A phenylalanine in a loop of the target lay at the heart of the binding site, with a nanobody's side chains gathered around it. The target was the ferrous iron transporter FeoA-like domain-containing protein of Phocaeicola sartorii. All structures, and the effect of every substitution, were computed by a predictive model rather than measured.

Target sequence: MKETNVKRRLSGGASPVPLSSLSVGEEAEIVGISRQCTGPQRRRLLDFGIVPGKKIKAVLQSAFGDTIGYFILGTVVGLRKEQAGLVFIKRDHE

Starting nanobody, numbered sequentially along the chain: QVQLQESGGGLVQAGGSLRLSCAKSGRLSSGYSMGWFRQAPGKEREFVAAIRWSGGSTNYADSVKGRFTILRDKGMNTAYLQMNSLEPEDTAVYYCAAEHFDVVRRRFVTFWGQGTQVTVSS

That phenylalanine, target F64, was surrounded by binder S33 from CDR1, framework residues F37 and F47, A50 from CDR2, and A97 and E99 from CDR3. Binder F101, R106 and F108 rested against the target's strands, while binder R52 lay against target R80.

## Mutant 1: G35P, A50S, R52S, R106N

This mutant, altered in all three CDRs, underperformed the starting design in silico and could not be placed reliably on the target. Binder G35 and A50 had bordered target F64, so proline or a polar serine may have disturbed the ring's surroundings, although no substitution was tested alone.

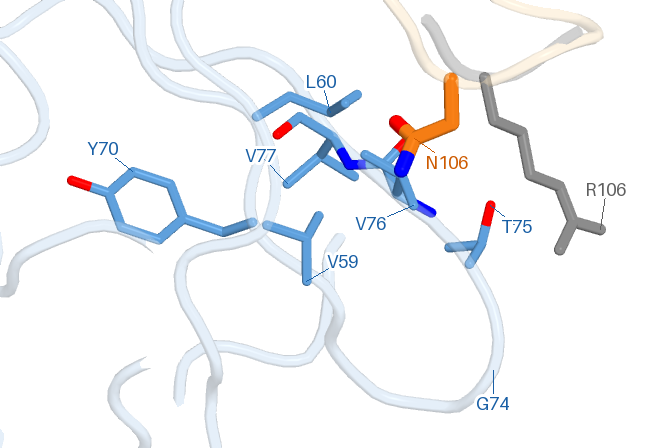
R106N laid onto the earlier pose near target G74, T75 and V76, with the old side chain gray, the new one orange and target residues blue. Dashes in these pictures mark polar contacts in a single prediction; only those that persist from model to model count as bonds in the text.

## Mutant 2: R52S, R106Q

The calculation favored this pair, which became the best design so far. Binder S52 still touched target R80, probably without the repulsion of a neighboring positive charge. In CDR3, Q106 exchanged arginine's hydrogen bond to the target G74 backbone for bonds to T75 and the V76 backbone. Binder S57 also gained a hydrogen bond to target E82. Either substitution, or both, could have supplied the benefit.

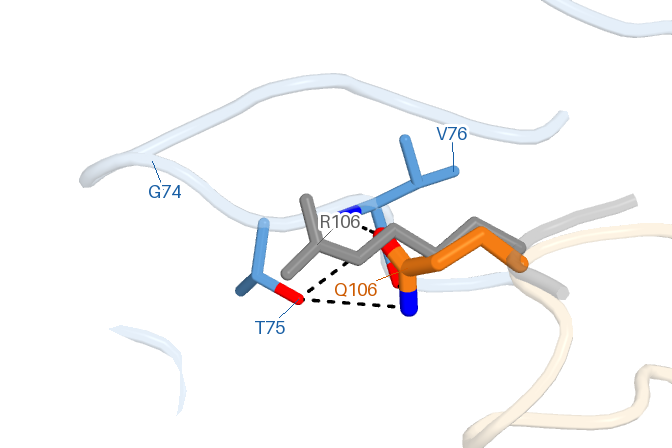
R106Q beside target G74, T75 and V76.

## Mutant 3: G35F, S52D

Predicted binding was far weaker than for mutant 2, and no dependable pose emerged. Aspartate at binder position 52 might have been expected to complement target R80. The accompanying phenylalanine, however, may have crowded target F64, which glycine had only grazed.

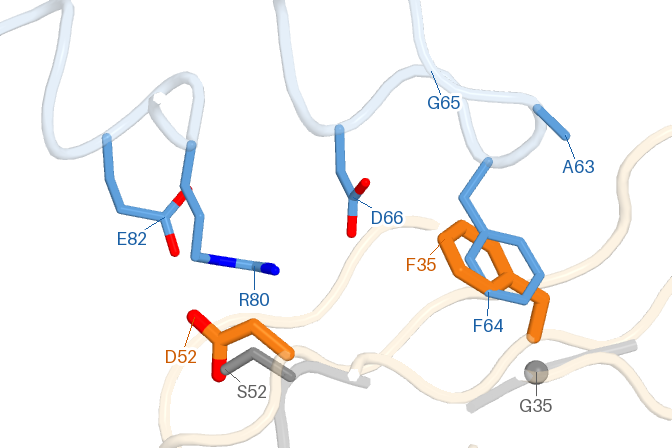
S52D and G35F laid onto the earlier pose near target F64, D66, R80 and E82.

## Mutant 4: G31D

This single CDR1 substitution outperformed mutant 2 in silico and was kept. Glycine had made no lasting contact, whereas aspartate formed a salt bridge with target R80. Pairing an idle position with the target's positive charge was the likely source of the gain.

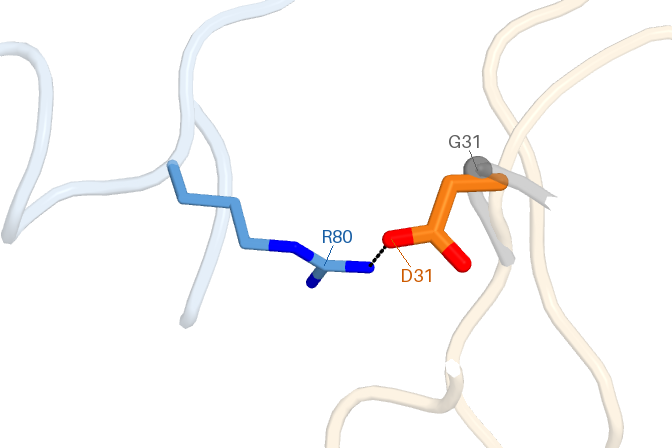
G31D beside target R80.

## Mutant 5: Y32F, S57T, H100Y, V103S

By the model, this mutant was more likely to bind than mutant 4, and all four substitutions were carried forward. The contacts did not explain why. Binder F32 retained tyrosine's backbone hydrogen bond to target R80, and positions 100 and 103 in CDR3 still had no steady partner. Binder T57 lost serine's hydrogen bond to target E82, and binder F108 lost contact with target G69.

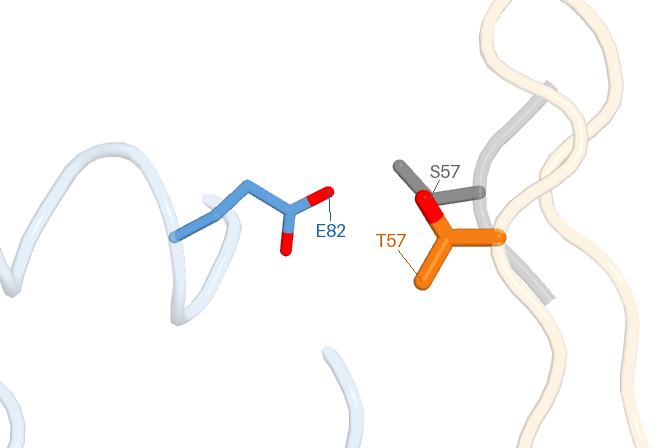
S57T beside target E82.

## Mutant 6: F32R, G35Y, S52G, E99L

The calculation strongly disfavored this set against mutant 5, and the nanobody adopted a different pose. Binder E99 had hydrogen-bonded to the backbone of target A63 and F64, which a leucine side chain cannot do. L99 lay against target G78 instead, while binder Y35 met target V59, L60 and V76. Binder positions 32 and 52 both left target R80. Lost hydrogen bonds and added bulk beside the target loop plausibly undid the original fit.

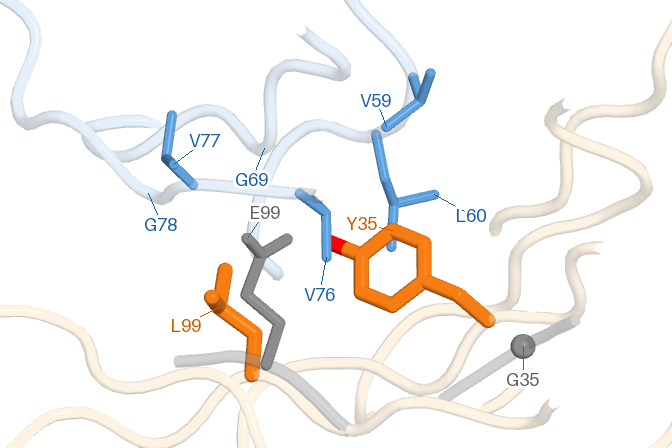
E99L and G35Y near target V59, L60, V76 and G78, with the old binder laid onto the new pose.

## Mutant 7: F101I, R107K

These CDR3 substitutions made predicted binding much weaker. Binder F101 had spread across target V76, V77 and G78, but isoleucine leaned on target L60. Hydrogen bonds from binder E99 to the target F64 backbone and from binder Q106 to target T75 also disappeared. Since position 107 only brushed the target before and after, losing the flat ring was the likelier cause.

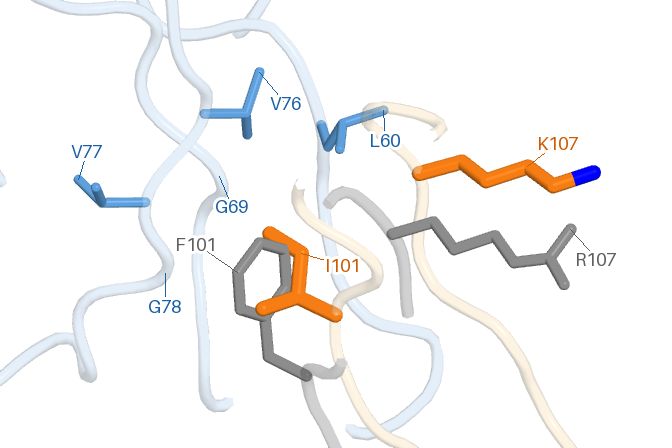
F101I and R107K near target L60, V76, V77 and G78.

## Mutant 8: E99N, F101Y

This pair fell far short of the best design so far in silico, leaving the pose uncertain. Asparagine may have been too short to reach the target loop's backbone as glutamate had. Alternatively, tyrosine's hydroxyl may have suited the nonpolar patch at target V76 and V77 poorly.

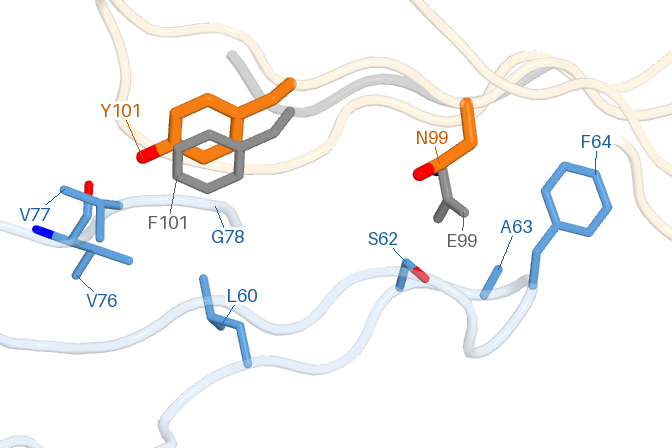
E99N and F101Y laid onto the earlier pose near target A63, F64, V76 and V77.

## Mutant 9: S54D

One CDR2 substitution left the nanobody far less likely to bind, by the model. Neither serine nor aspartate made steady contact, yet target R80 lost its salt bridge with binder D31 and its hydrogen bonds with binder F32 and S33. The new charge apparently disrupted this network indirectly, by a route the contacts did not reveal.

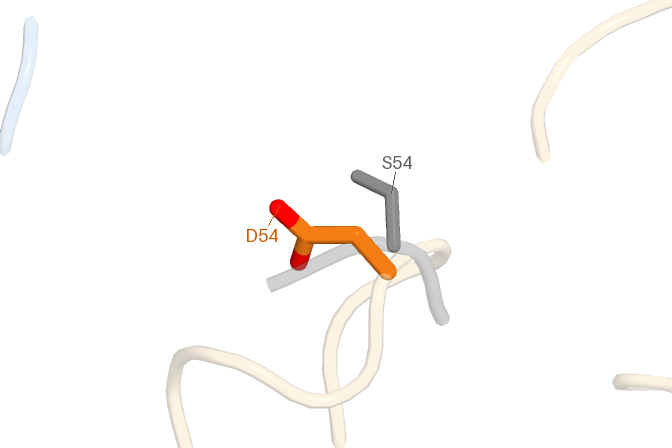
S54D, with no target residue close enough to be drawn.

## Mutant 10: D31L, S52L, E99D, F101V

This combination was heavily disfavored by the calculation, which settled on no trustworthy pose. The leucines removed the salt bridge and put nonpolar groups where target R80 had polar neighbors. In CDR3, aspartate kept glutamate's charge with less reach, and valine offered less surface than phenylalanine. Any of these could have contributed.

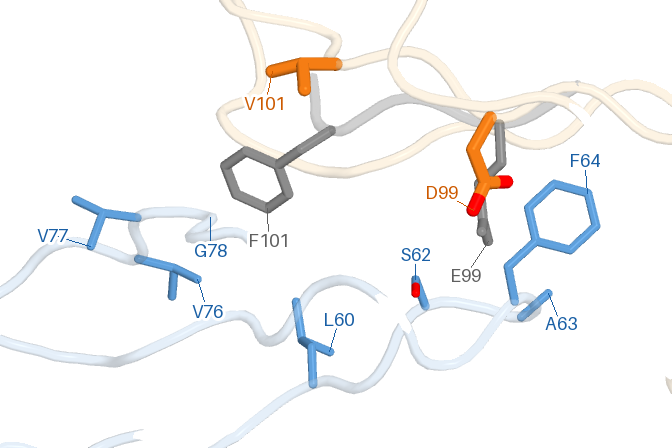
E99D and F101V laid onto the earlier pose near target A63, F64, V76 and V77.

## Mutant 11: G55S

Predicted binding was essentially unchanged, so mutant 5 remained the best design so far. Where glycine had lacked a steady partner, this CDR2 serine hydrogen-bonded to target E82, and binder S52 gained a bond to target R80. Such bonds may have done little more than replace those made with water.

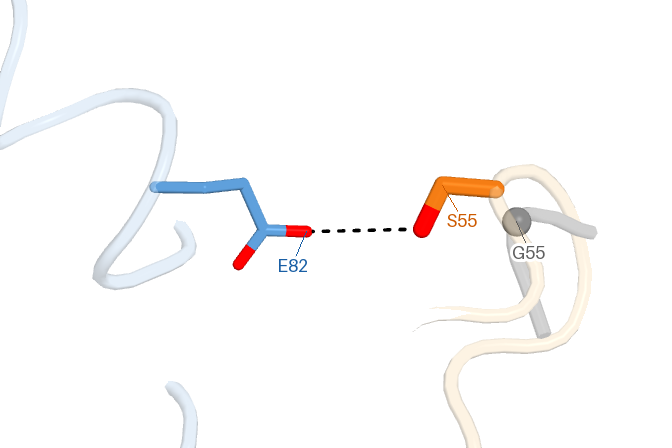
G55S beside target E82.

## Mutant 12: F32I, N59M, F101S, F108I

The mutant underperformed by a wide margin in silico and lacked a reliable pose. Binder F32 had bonded through its backbone, and N59 had scarcely reached target F64. Binder F108, by contrast, had covered target L60, Q61, S62, T67 and I68. Removing its ring together with that of F101 probably stripped much of the packing from CDR3.

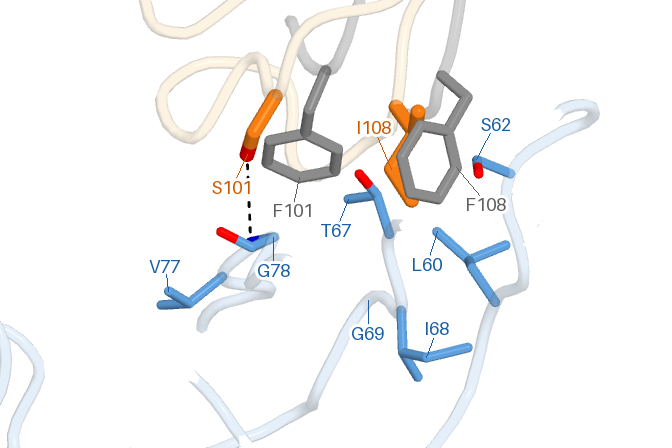
F108I and F101S near target L60, T67, I68 and V77.

## Mutant 13: S33Y, F108L

The model judged binding much less likely and could not position the nanobody with confidence. Binder S33 had fitted against target F64 while hydrogen-bonding to target D66 and R80. Tyrosine was perhaps too large for that junction, though leucine's smaller surface at binder position 108 could also have mattered.

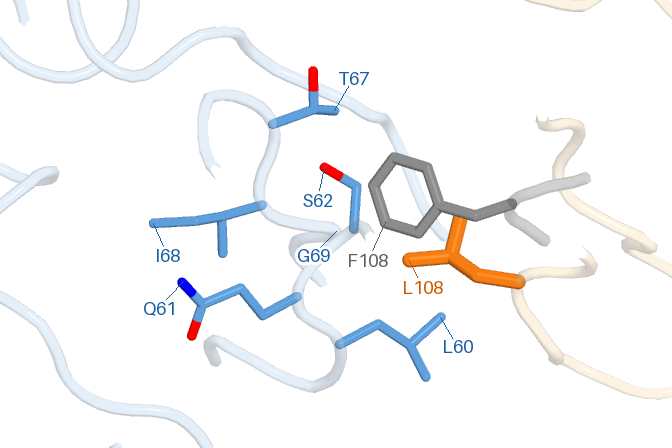
F108L near target L60, Q61, S62, T67 and I68.

## Mutant 14: E99W, Q106W

With these CDR3 tryptophans, predicted binding was far weaker and the pose changed. Binder position 99 left the target loop for L60 and the Q61 backbone. Binder position 106 gave up target T75 and V76 for R44, F48, L79, Q83 and a backbone bond with G78. The new contacts apparently failed to compensate for those lost.

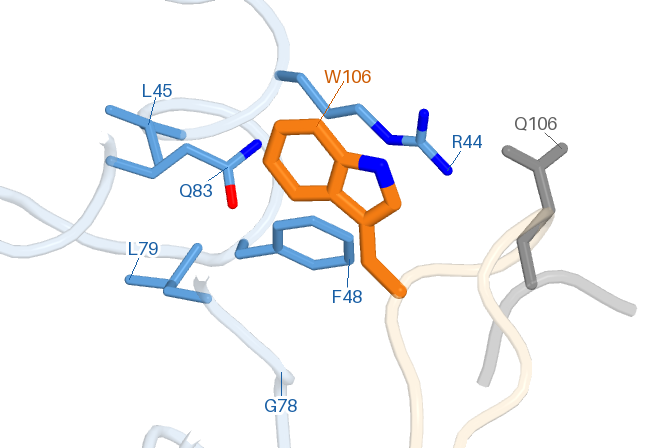
Q106W near target R44, F48, L79 and Q83, with the old binder laid onto the new pose.

## Mutant 15: S33Y, M34F, S52N, F101L

The calculation sharply disfavored this set, and its placement was unresolved. Larger side chains replaced those bordering target F64 and R80, while the ring over target V76 to G78 was removed. Crowding and lost packing were both plausible, but could not be separated.

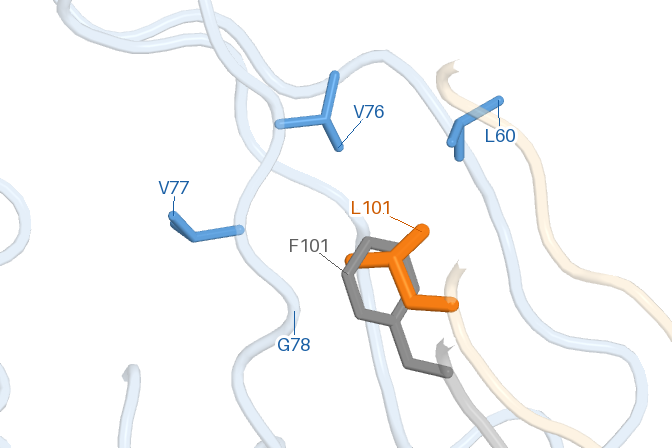
F101L near target L60, V76, V77 and G78.

## Mutant 16: G35D

This lone substitution greatly underperformed mutant 5 in silico and yielded no convincing pose. Binder G35 had sat just within reach of target F64, so aspartate probably brought bulk and charge into a nonpolar pocket. Mutants carrying proline, phenylalanine or tyrosine here had also fared poorly, consistent with a need for the space that glycine left.

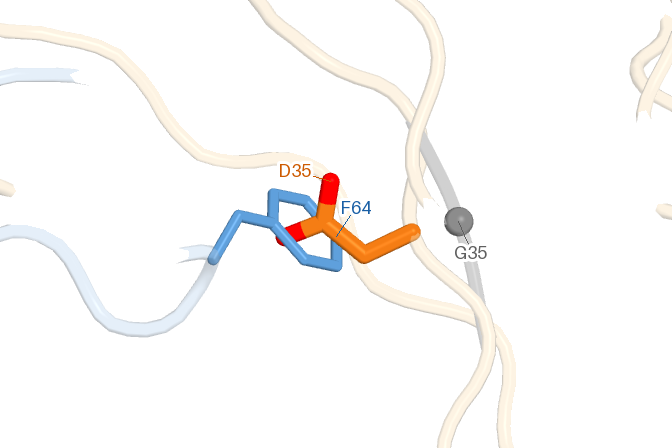
G35D laid onto the earlier pose beside target F64.

## The resulting design

Mutant 5 was the best overall, with predicted binding far stronger than at the start, although its modelled interface was only moderately confident. It carried G31D, Y32F, R52S, S57T, H100Y, V103S and R106Q.

Final sequence: QVQLQESGGGLVQAGGSLRLSCAKSGRLSSDFSMGWFRQAPGKEREFVAAISWSGGTTNYADSVKGRFTILRDKGMNTAYLQMNSLEPEDTAVYYCAAEYFDSVRQRFVTFWGQGTQVTVSS

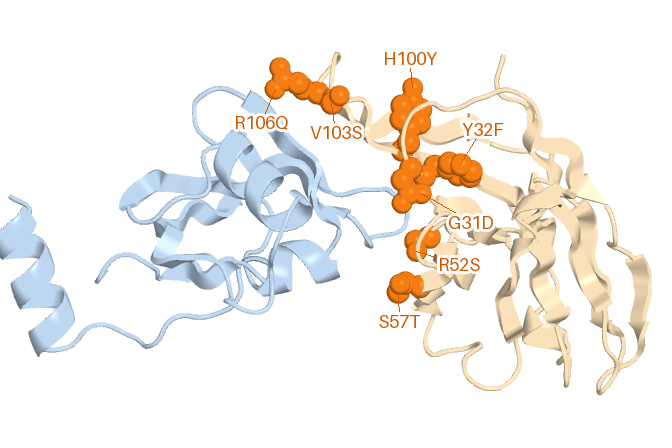
The whole final complex, with the target pale blue, the binder pale orange and side chains that differ from the start as orange spheres.

## What the predictions favored

The favored designs housed target F64 between the binder's aromatic F37 and F47 and its small S33, G35, A50 and A97. Binder E99 held the target loop's backbone despite the nearby negative charge of target D66. Along the target's strands, the predictions favored phenylalanines at binder positions 101 and 108, with a hydrogen-bonding glutamine at 106. Target R80 was best served by binder D31, the backbone of position 32 and serines at 33 and 52.

The clearest things to avoid were aspartates at binder positions 35 and 54, each tested alone. Combined substitutions also argued, less directly, against enlarging S33 or G35, replacing E99, or giving up either F101 or F108. The predictions favored room for the target's phenylalanine, flat rings against its strands, and a negative charge placed where it could reach its arginine.